# Interface edits in a nanobody against a SUKH-3 immunity protein

The target was the SUKH-3 immunity protein of a toxin-antitoxin system.

Target sequence: MNSELPAGWTIERVRALSGDPSAAQLSFSSDRLVVVEVAGQGDYEPLRPDVILAFHELCLVRDDGEWFMGQLDDDGSVICWASYGSDLAEAIRSL

Starting nanobody, numbered sequentially along the chain: QVQLVESGGGLVQAGGSLRLSCAASGRTDSISAMAWFRRAPGKEREFVAAIRWSGGTTYYTDSVKGRFTISRDHAKNTVSLQMNSLRPEDTAVYYCAALLADGSKFEPPLSWGQGTRVTVSA

Computed backbone of the complex, before any changes:
């Protein structure tokens, strides 16, 4: 079961703004390993995302109201390295 | 597919230690990482720790950092969780999971063990 996109958003809007017609919301994330690299290299913090959007190998991940950018690995894990605040439109423009 | 068998659970006093083990068998060539999750009574399953199979990178949830250590043994296809300074809130059934790099990355392809119970008394 997928978490709902933010108010006013649909997957169609995500595809339109990103220019990626293949953009998709990934399935239930509680069993997916999602982490972010903490400043200081080699340390990672797990995230508990409520939305994960995939753009081929790139992901936008929302955790506690903040959007992170990361890479989707072959085992389904997501390794994030950057954050873009609370505005999904701004995060998409950073792809 | 992949079979996972956990061991090492039990009853321990607060401040004590336990070591959990998980042996993987079957089609293990696609394992990319192994992980521990736990489910406390009345709660949802939560992530505890994971280790990458090739590079050995480890990940820990905040509540266990500094107390738990995950490690792997390639020769035995096992992952272990050394749990030190145990607290009553660590009481849970601990599940081993294998993350598989088998081309199904858009759906999280976890294989699960049956769980091993850890009880930490005050």
């Amino acid at each position: 079961m997928n978490s709902e996109l933010p108010a006013g958003w649909t997957i169609e809007r995500v595809r339109a703004l990103s220019g990626d017609p293949s953009a998709a919301q990934l399935s239930f994330s509680s069993d997916r390993l999602v982490v972010v690299e903490v400043a200081g290299q080699g340390d990672y913090e797990p995230l508990r995302p409520d939305v994960i959007l995939a753009f081929h190998e790139l992901c936008l991940v929302r955790d506690d109201g903040e959007w992170f950018m990361g890479q989707l690995d072959d085992d389904g894990s997501v390794i994030c390295w950057a954050s873009y605040g609370s505005d999904l439109a701004e995060a998409i423009r950073s792809l | 597919q992949v079979q996972l068998v956990e061991s090492g659970g039990g009853l321990v006093q607060a401040g004590g230690s336990l070591r959990l083990s998980c042996a993987a068998s079957g089609r293990t060539d696609s394992i990319s990482a192994m992980a521990w999750f736990r489910r406390a009574p009345g709660k949802e399953r939560e992530f505890v720790a994971a280790i990458r199979w090739s590079g050995g990178t480890t990940y820990y949830t905040d509540s266990v950092k500094g107390r738990f250590t995950i490690s792997r043994d390639h020769a035995k296809n096992t992952v272990s969780l050394q749990m030190n300074s145990l607290r009553p809130e660590d009481t849970a059934v601990y599940y081993c999971a294998a993350l598989l790099a088998d081309g199904s990355k858009f759906e999280p392809p976890l294989s699960w063990g049956q769980g091993t119970r850890v009880t930490v008394s005050a």

All structures and effects on binding were predicted computationally, and none was measured.

## The binder loops at target L33 and D75

The first design carried the binder edit S32K in CDR1, which was predicted to be strongly detrimental to binding. S32 had rested against target D75 and formed a hydrogen bond with it, whereas the variant could not be placed reliably on the target. Lysine can pair with aspartate, but its long side chain may not have fitted where serine sat. The starting design remained the baseline.

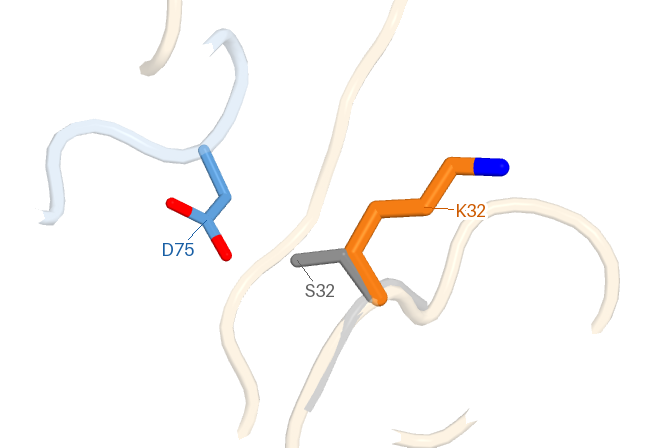
S32K beside target D75, overlaid on the baseline pose, with the old side chain in gray, the new one in orange and the target in blue. The close-ups each come from a single predicted structure, whose polar contacts are dashed; the text counts only contacts that most of the models share.

For L99H, K105V and P108D, made together in CDR3, the prediction was much worse binding. Binder L99 had contacted target L33 and D75, while P108 only grazed the target. Binder K105 had formed salt bridges with target E57 and D74 and lain along L72 to D74. The variant had no dependable binding mode. Removing a positive charge and adding a negative one probably suited this acidic surface poorly, although no edit was isolated. None was kept.

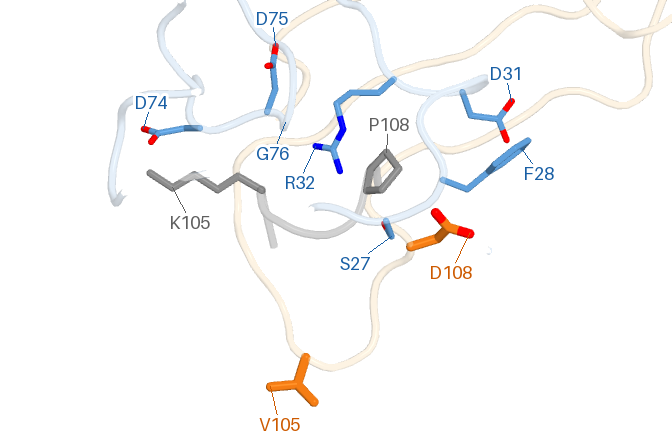
K105V and P108D on the baseline pose, near target S27, F28, R32 and D74.

With Y59F in CDR2, predicted engagement with the target faded sharply. Binder Y59 had sat against target L33, V35 and Y44, and the variant gave no convincing complex. Phenylalanine retains the ring and lacks only the hydroxyl, which had no identified hydrogen bond to the target, so the contacts did not explain the loss. Y59 was retained.

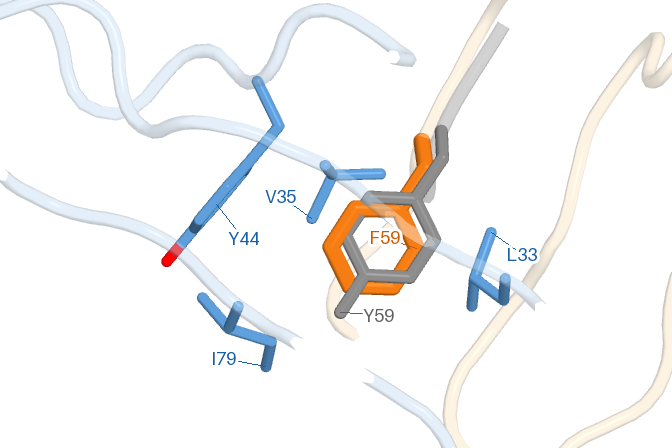
Y59F with target L33, V35, Y44 and I79.

The effect of L110Y in CDR3 was to boost predicted binding. Binder L110 had leaned on target D31, whereas Y110 lay against target R32 and hydrogen-bonded to the backbone of L33. A ring with a polar tip plausibly suited this charged loop and its accessible backbone better than a purely nonpolar side chain. This design became the baseline.

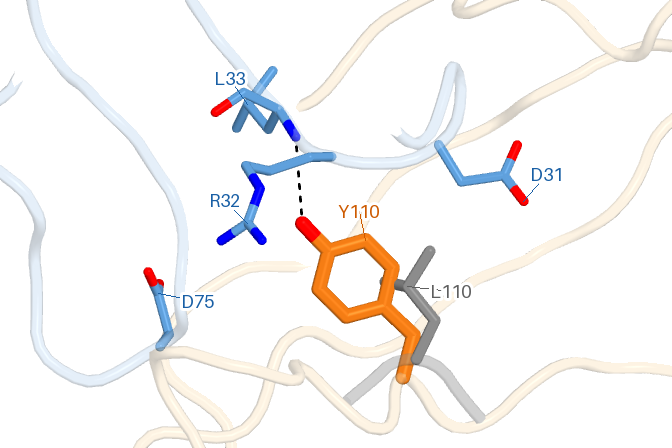
L110Y with target D31, R32, L33 and D75.

## Around the acidic stretch, target D73 to D75

The binder bearing G103Y in CDR3 was predicted to fall far short of the baseline. G103 had made only marginal contact with target D74, and the variant's position on the target was unresolved. The large ring may have crowded the loop, or the loop may have needed the backbone freedom of glycine. The edit was dropped.

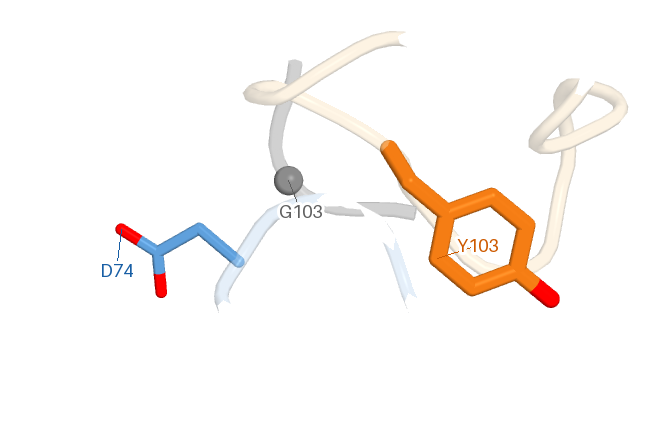
G103Y near target D74, superimposed on the baseline pose.

For modelled binding, the combination of R52H, K105H and P108E was highly detrimental. Binder R52, in CDR2, had formed salt bridges with target D73 and D75 and a hydrogen bond with S77. Binder K105 had paired with target E57 and D74, and P108 had rested on target R32. No reliable complex emerged. Histidine is shorter than either basic residue and mostly uncharged at neutral pH, so the design probably lost charge complementarity, which the added glutamate could have worsened. The baseline stood.

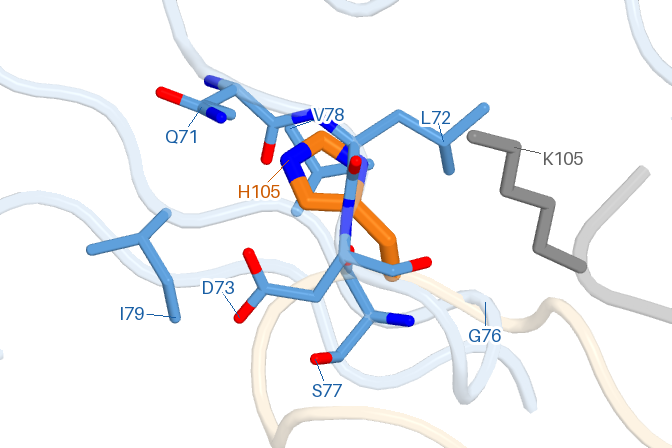
K105H on the baseline pose, with target residues including L72, D73, G76 and S77.

The next design combined A50W, G103R and F106V, and the computed verdict was much worse binding. Binder A50 and G103 had only brushed target L33 and D74, respectively. Binder F106 had covered target L26 and L72 and made a backbone hydrogen bond to R32. The variant could not be positioned with any certainty. Crowding by tryptophan, loss of the flexible glycine and reduced hydrophobic cover from valine were all possible causes. The edits were discarded.

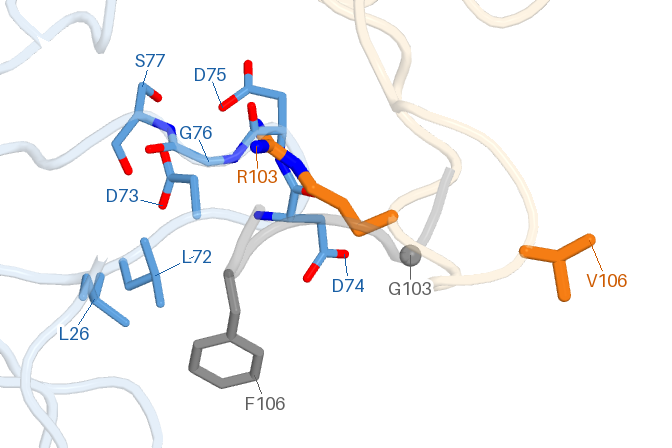
F106V and G103R overlaid on the baseline pose, with target L26 and L72 to S77.

Engagement by the variant with A101Q, K105I and Y110N was expected to weaken greatly. Binder A101 had sat against target D74, K105 had supplied salt bridges, and Y110 had reached target R32 and the L33 backbone. The new contacts could not be established. As with valine and histidine, isoleucine at position 105 removed a positive charge, but each of these replacements came with other edits, so the importance of K105 remained an inference. The baseline was unchanged.

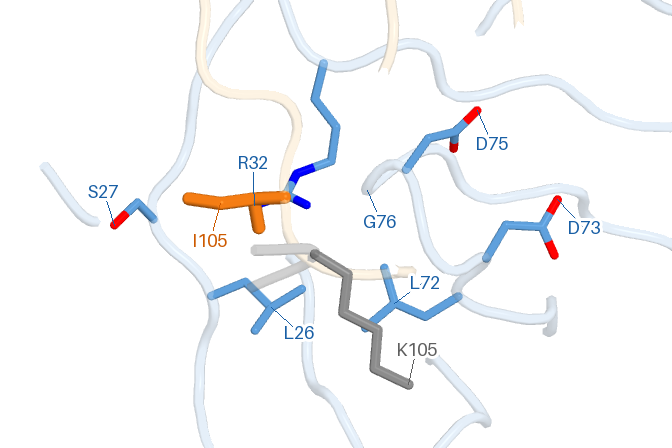
K105I on the baseline pose, with target residues including L26, R32, L72, D73 and D75.

Together, A50V, R52Y and L100A greatly reduced predicted binding. Binder A50 had lain at the fringe of target L33, and L100 at the fringe of target D74 and D75, so R52 was the only edited residue with substantial contacts. The variant lacked a credible placement. Tyrosine could not reproduce the salt bridges to target D73 and D75, a plausible cause that was not separated from the other edits. None was carried forward.

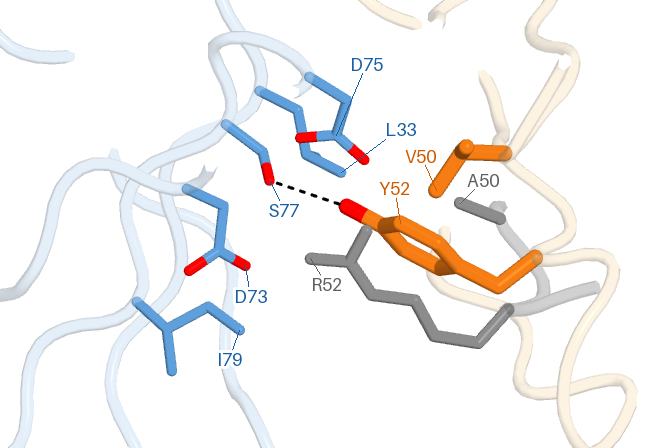
R52Y and A50V with target L33, D73, D75, S77 and I79.

The binder carrying A33Y in CDR1 underperformed the baseline by a wide margin in the prediction. Binder A33 had scarcely reached target D75, and no well-defined complex was obtained with tyrosine. A rigid, uncharged ring may have been a poor fit for the space beside that aspartate. The edit was not kept.

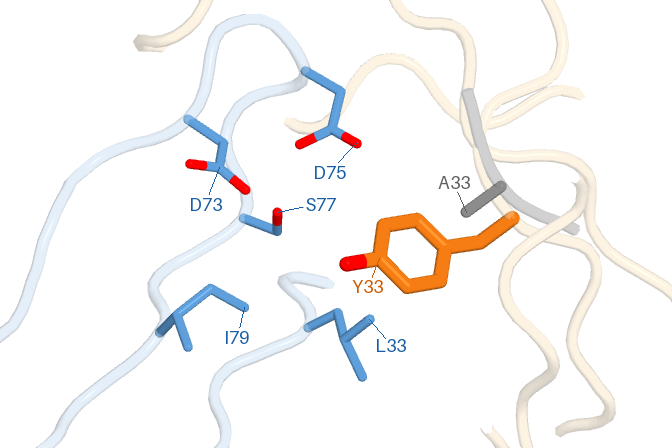
A33Y with target L33, D73, D75, S77 and I79.

G103P was computed to be severely detrimental to binding. The slight contact between binder G103 and target D74 offered little explanation, and the variant's binding mode was uncertain. Tyrosine and proline had now each fared poorly alone, as had arginine in combination. This pattern suggested that CDR3 depended on the small size or unusual backbone angles of glycine, which was retained.

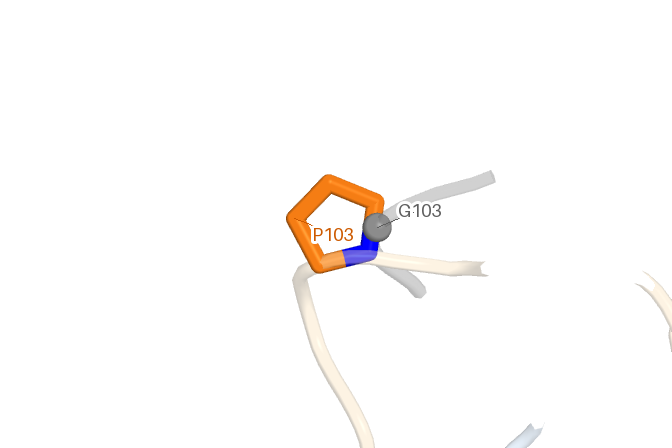
G103P in the binder, with no target residue near enough to be drawn.

For R52H alone, the call was far weaker predicted binding. The edit removed the arginine that had linked the binder to target D73, D75 and S77, and no trustworthy complex remained. It was therefore sufficient for a large loss without the accompanying K105H and P108E. Like the design containing R52Y, it pointed to a need for a long, positive side chain at these aspartates. The baseline still carried only L110Y.

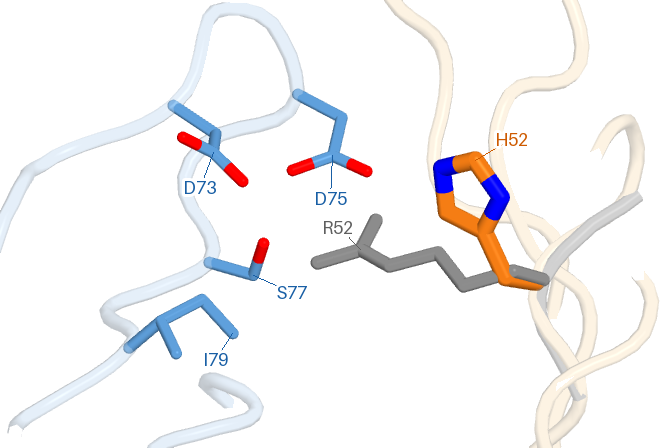
R52H superimposed on the baseline pose, with target D73, D75, S77 and I79.

With A33K, predicted engagement with the target intensified greatly. Where alanine had hardly met target D75, binder K33 formed salt bridges with target D73 and D75, hydrogen-bonded to S77 and lay against L33. Unlike tyrosine, lysine offered a slender, flexible chain ending in a positive charge, which probably let it pass the leucine and reach the acids.

The lysine partly took over from binder R52, which lost its bonds to target D75 and S77. Elsewhere, binder Y59 exchanged contact with target L33 for I79, and binder K65 gained a hydrogen bond to the backbone of target Y44. A33K joined L110Y in the baseline.

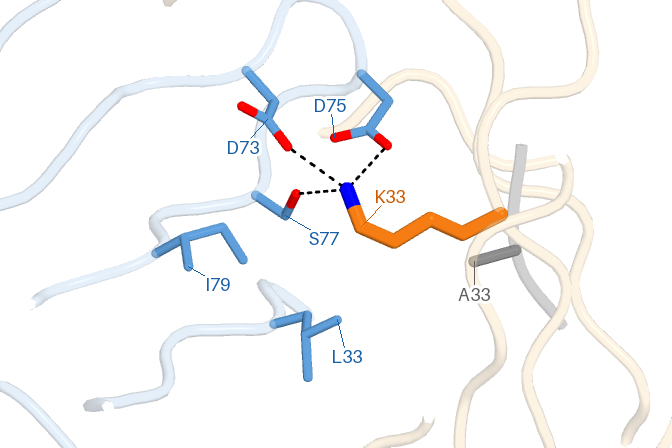
A33K with target L33, D73, D75, S77 and I79.

## The hydrophobic patches and the loop at target D31

F106Y left predicted binding essentially as it was. In this baseline, binder F106 had made backbone hydrogen bonds to target S27 and R32. Y106 kept the bond to R32, lost that to S27 and settled against target L26 and L72. The patch appeared to accept either aromatic ring, with no clear gain from the hydroxyl. The baseline kept F106.

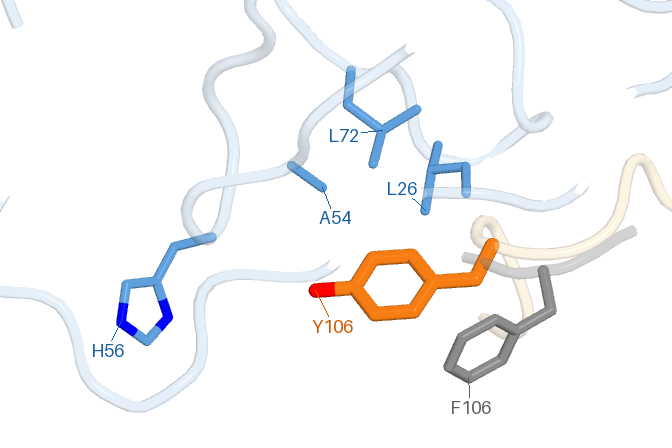
F106Y with target L26, A54, H56 and L72.

The binder bearing L99Y, F106Y and P109Y was predicted to outperform the baseline. Y99 preserved the leucine's contacts with target L33 and D75 and added a hydrogen bond to the backbone of target D31. Y106 covered target L26, A54 and L72 and kept its backbone bond to R32. Y109 made no persistent contact, whereas P109 had touched target D75.

Elsewhere, binder Y59 regained target L33, and binder K105 gained contact with target D73 and a backbone hydrogen bond to R32. Binder Y110 lost hydrogen bonds to the backbone of target D31 and L33. Because F106Y alone had been neutral, the new bond from Y99 was a plausible contributor, but the gain could not be assigned to one edit. All three entered the baseline.

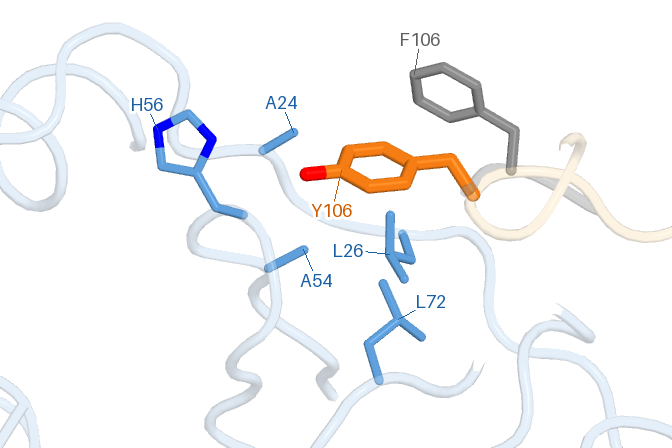
F106Y with target A24, L26, A54, H56 and L72.

For binding to the target, Y59W, D102E and Y110I together were predicted to be detrimental. W59 met the same target residues as the tyrosine (L33, V35, Y44 and I79), and I110 kept the contact with target D31. E102 just reached target D74, whereas D102 had had no stable partner. Binder R52 gained a salt bridge with target D73, but K105 lost its backbone bond to target R32 and P108 lost contact with target G76. These losses may have reflected a small shift of CDR3, though the contacts at the edited positions did not explain the decline. The edits were not adopted.

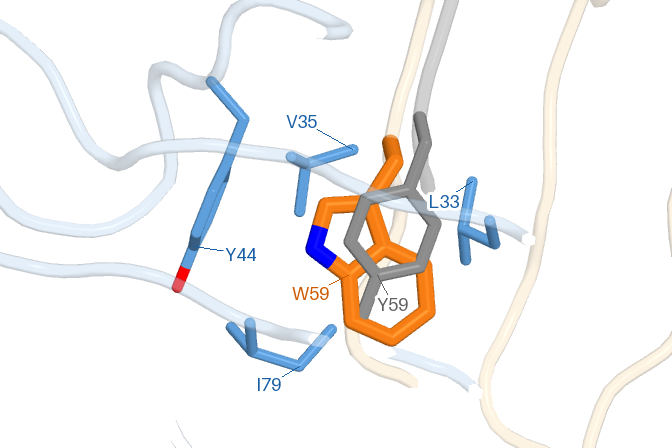
Y59W with target L33, V35, Y44 and I79.

## The whole interface

The best design carried A33K, L99Y, F106Y, P109Y and L110Y. It had a confidently modelled interface and was predicted to bind far better than the starting nanobody.

Final sequence: QVQLVESGGGLVQAGGSLRLSCAASGRTDSISKMAWFRRAPGKEREFVAAIRWSGGTTYYTDSVKGRFTISRDHAKNTVSLQMNSLRPEDTAVYYCAAYLADGSKYEPYYSWGQGTRVTVSA

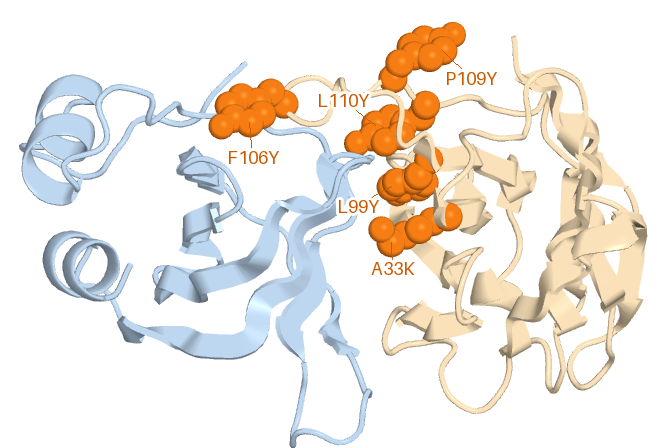
The final complex, with the target in pale blue, the binder in pale orange and the side chains that differ from the start as orange spheres.

The predictions favored long, positive side chains facing the target's acidic residues. Binder K33, paired with target D73 and D75, gave the largest gain, and R52 had been important at the same site before it. Binder K105 paired with target E57, while framework R45 and K65 paired with target D31 and D43, respectively. Placement mattered as well as charge, since serine was strongly preferred to lysine at binder position 32.

At the hydrophobic patches, the predictions favored aromatic residues: tyrosine at binder position 59 against target L33, V35, Y44 and I79, and phenylalanine or tyrosine at 106 against target L26 and L72. Near target D31 to L33, tyrosine was favored at binder position 110 on its own, and at 99 as part of a combination.

The single edits to avoid, on these predictions, were S32K, A33Y, R52H, Y59F and replacement of G103 with tyrosine or proline. Combinations that removed binder K105, with or without an acidic residue at 108, were also consistently disfavored.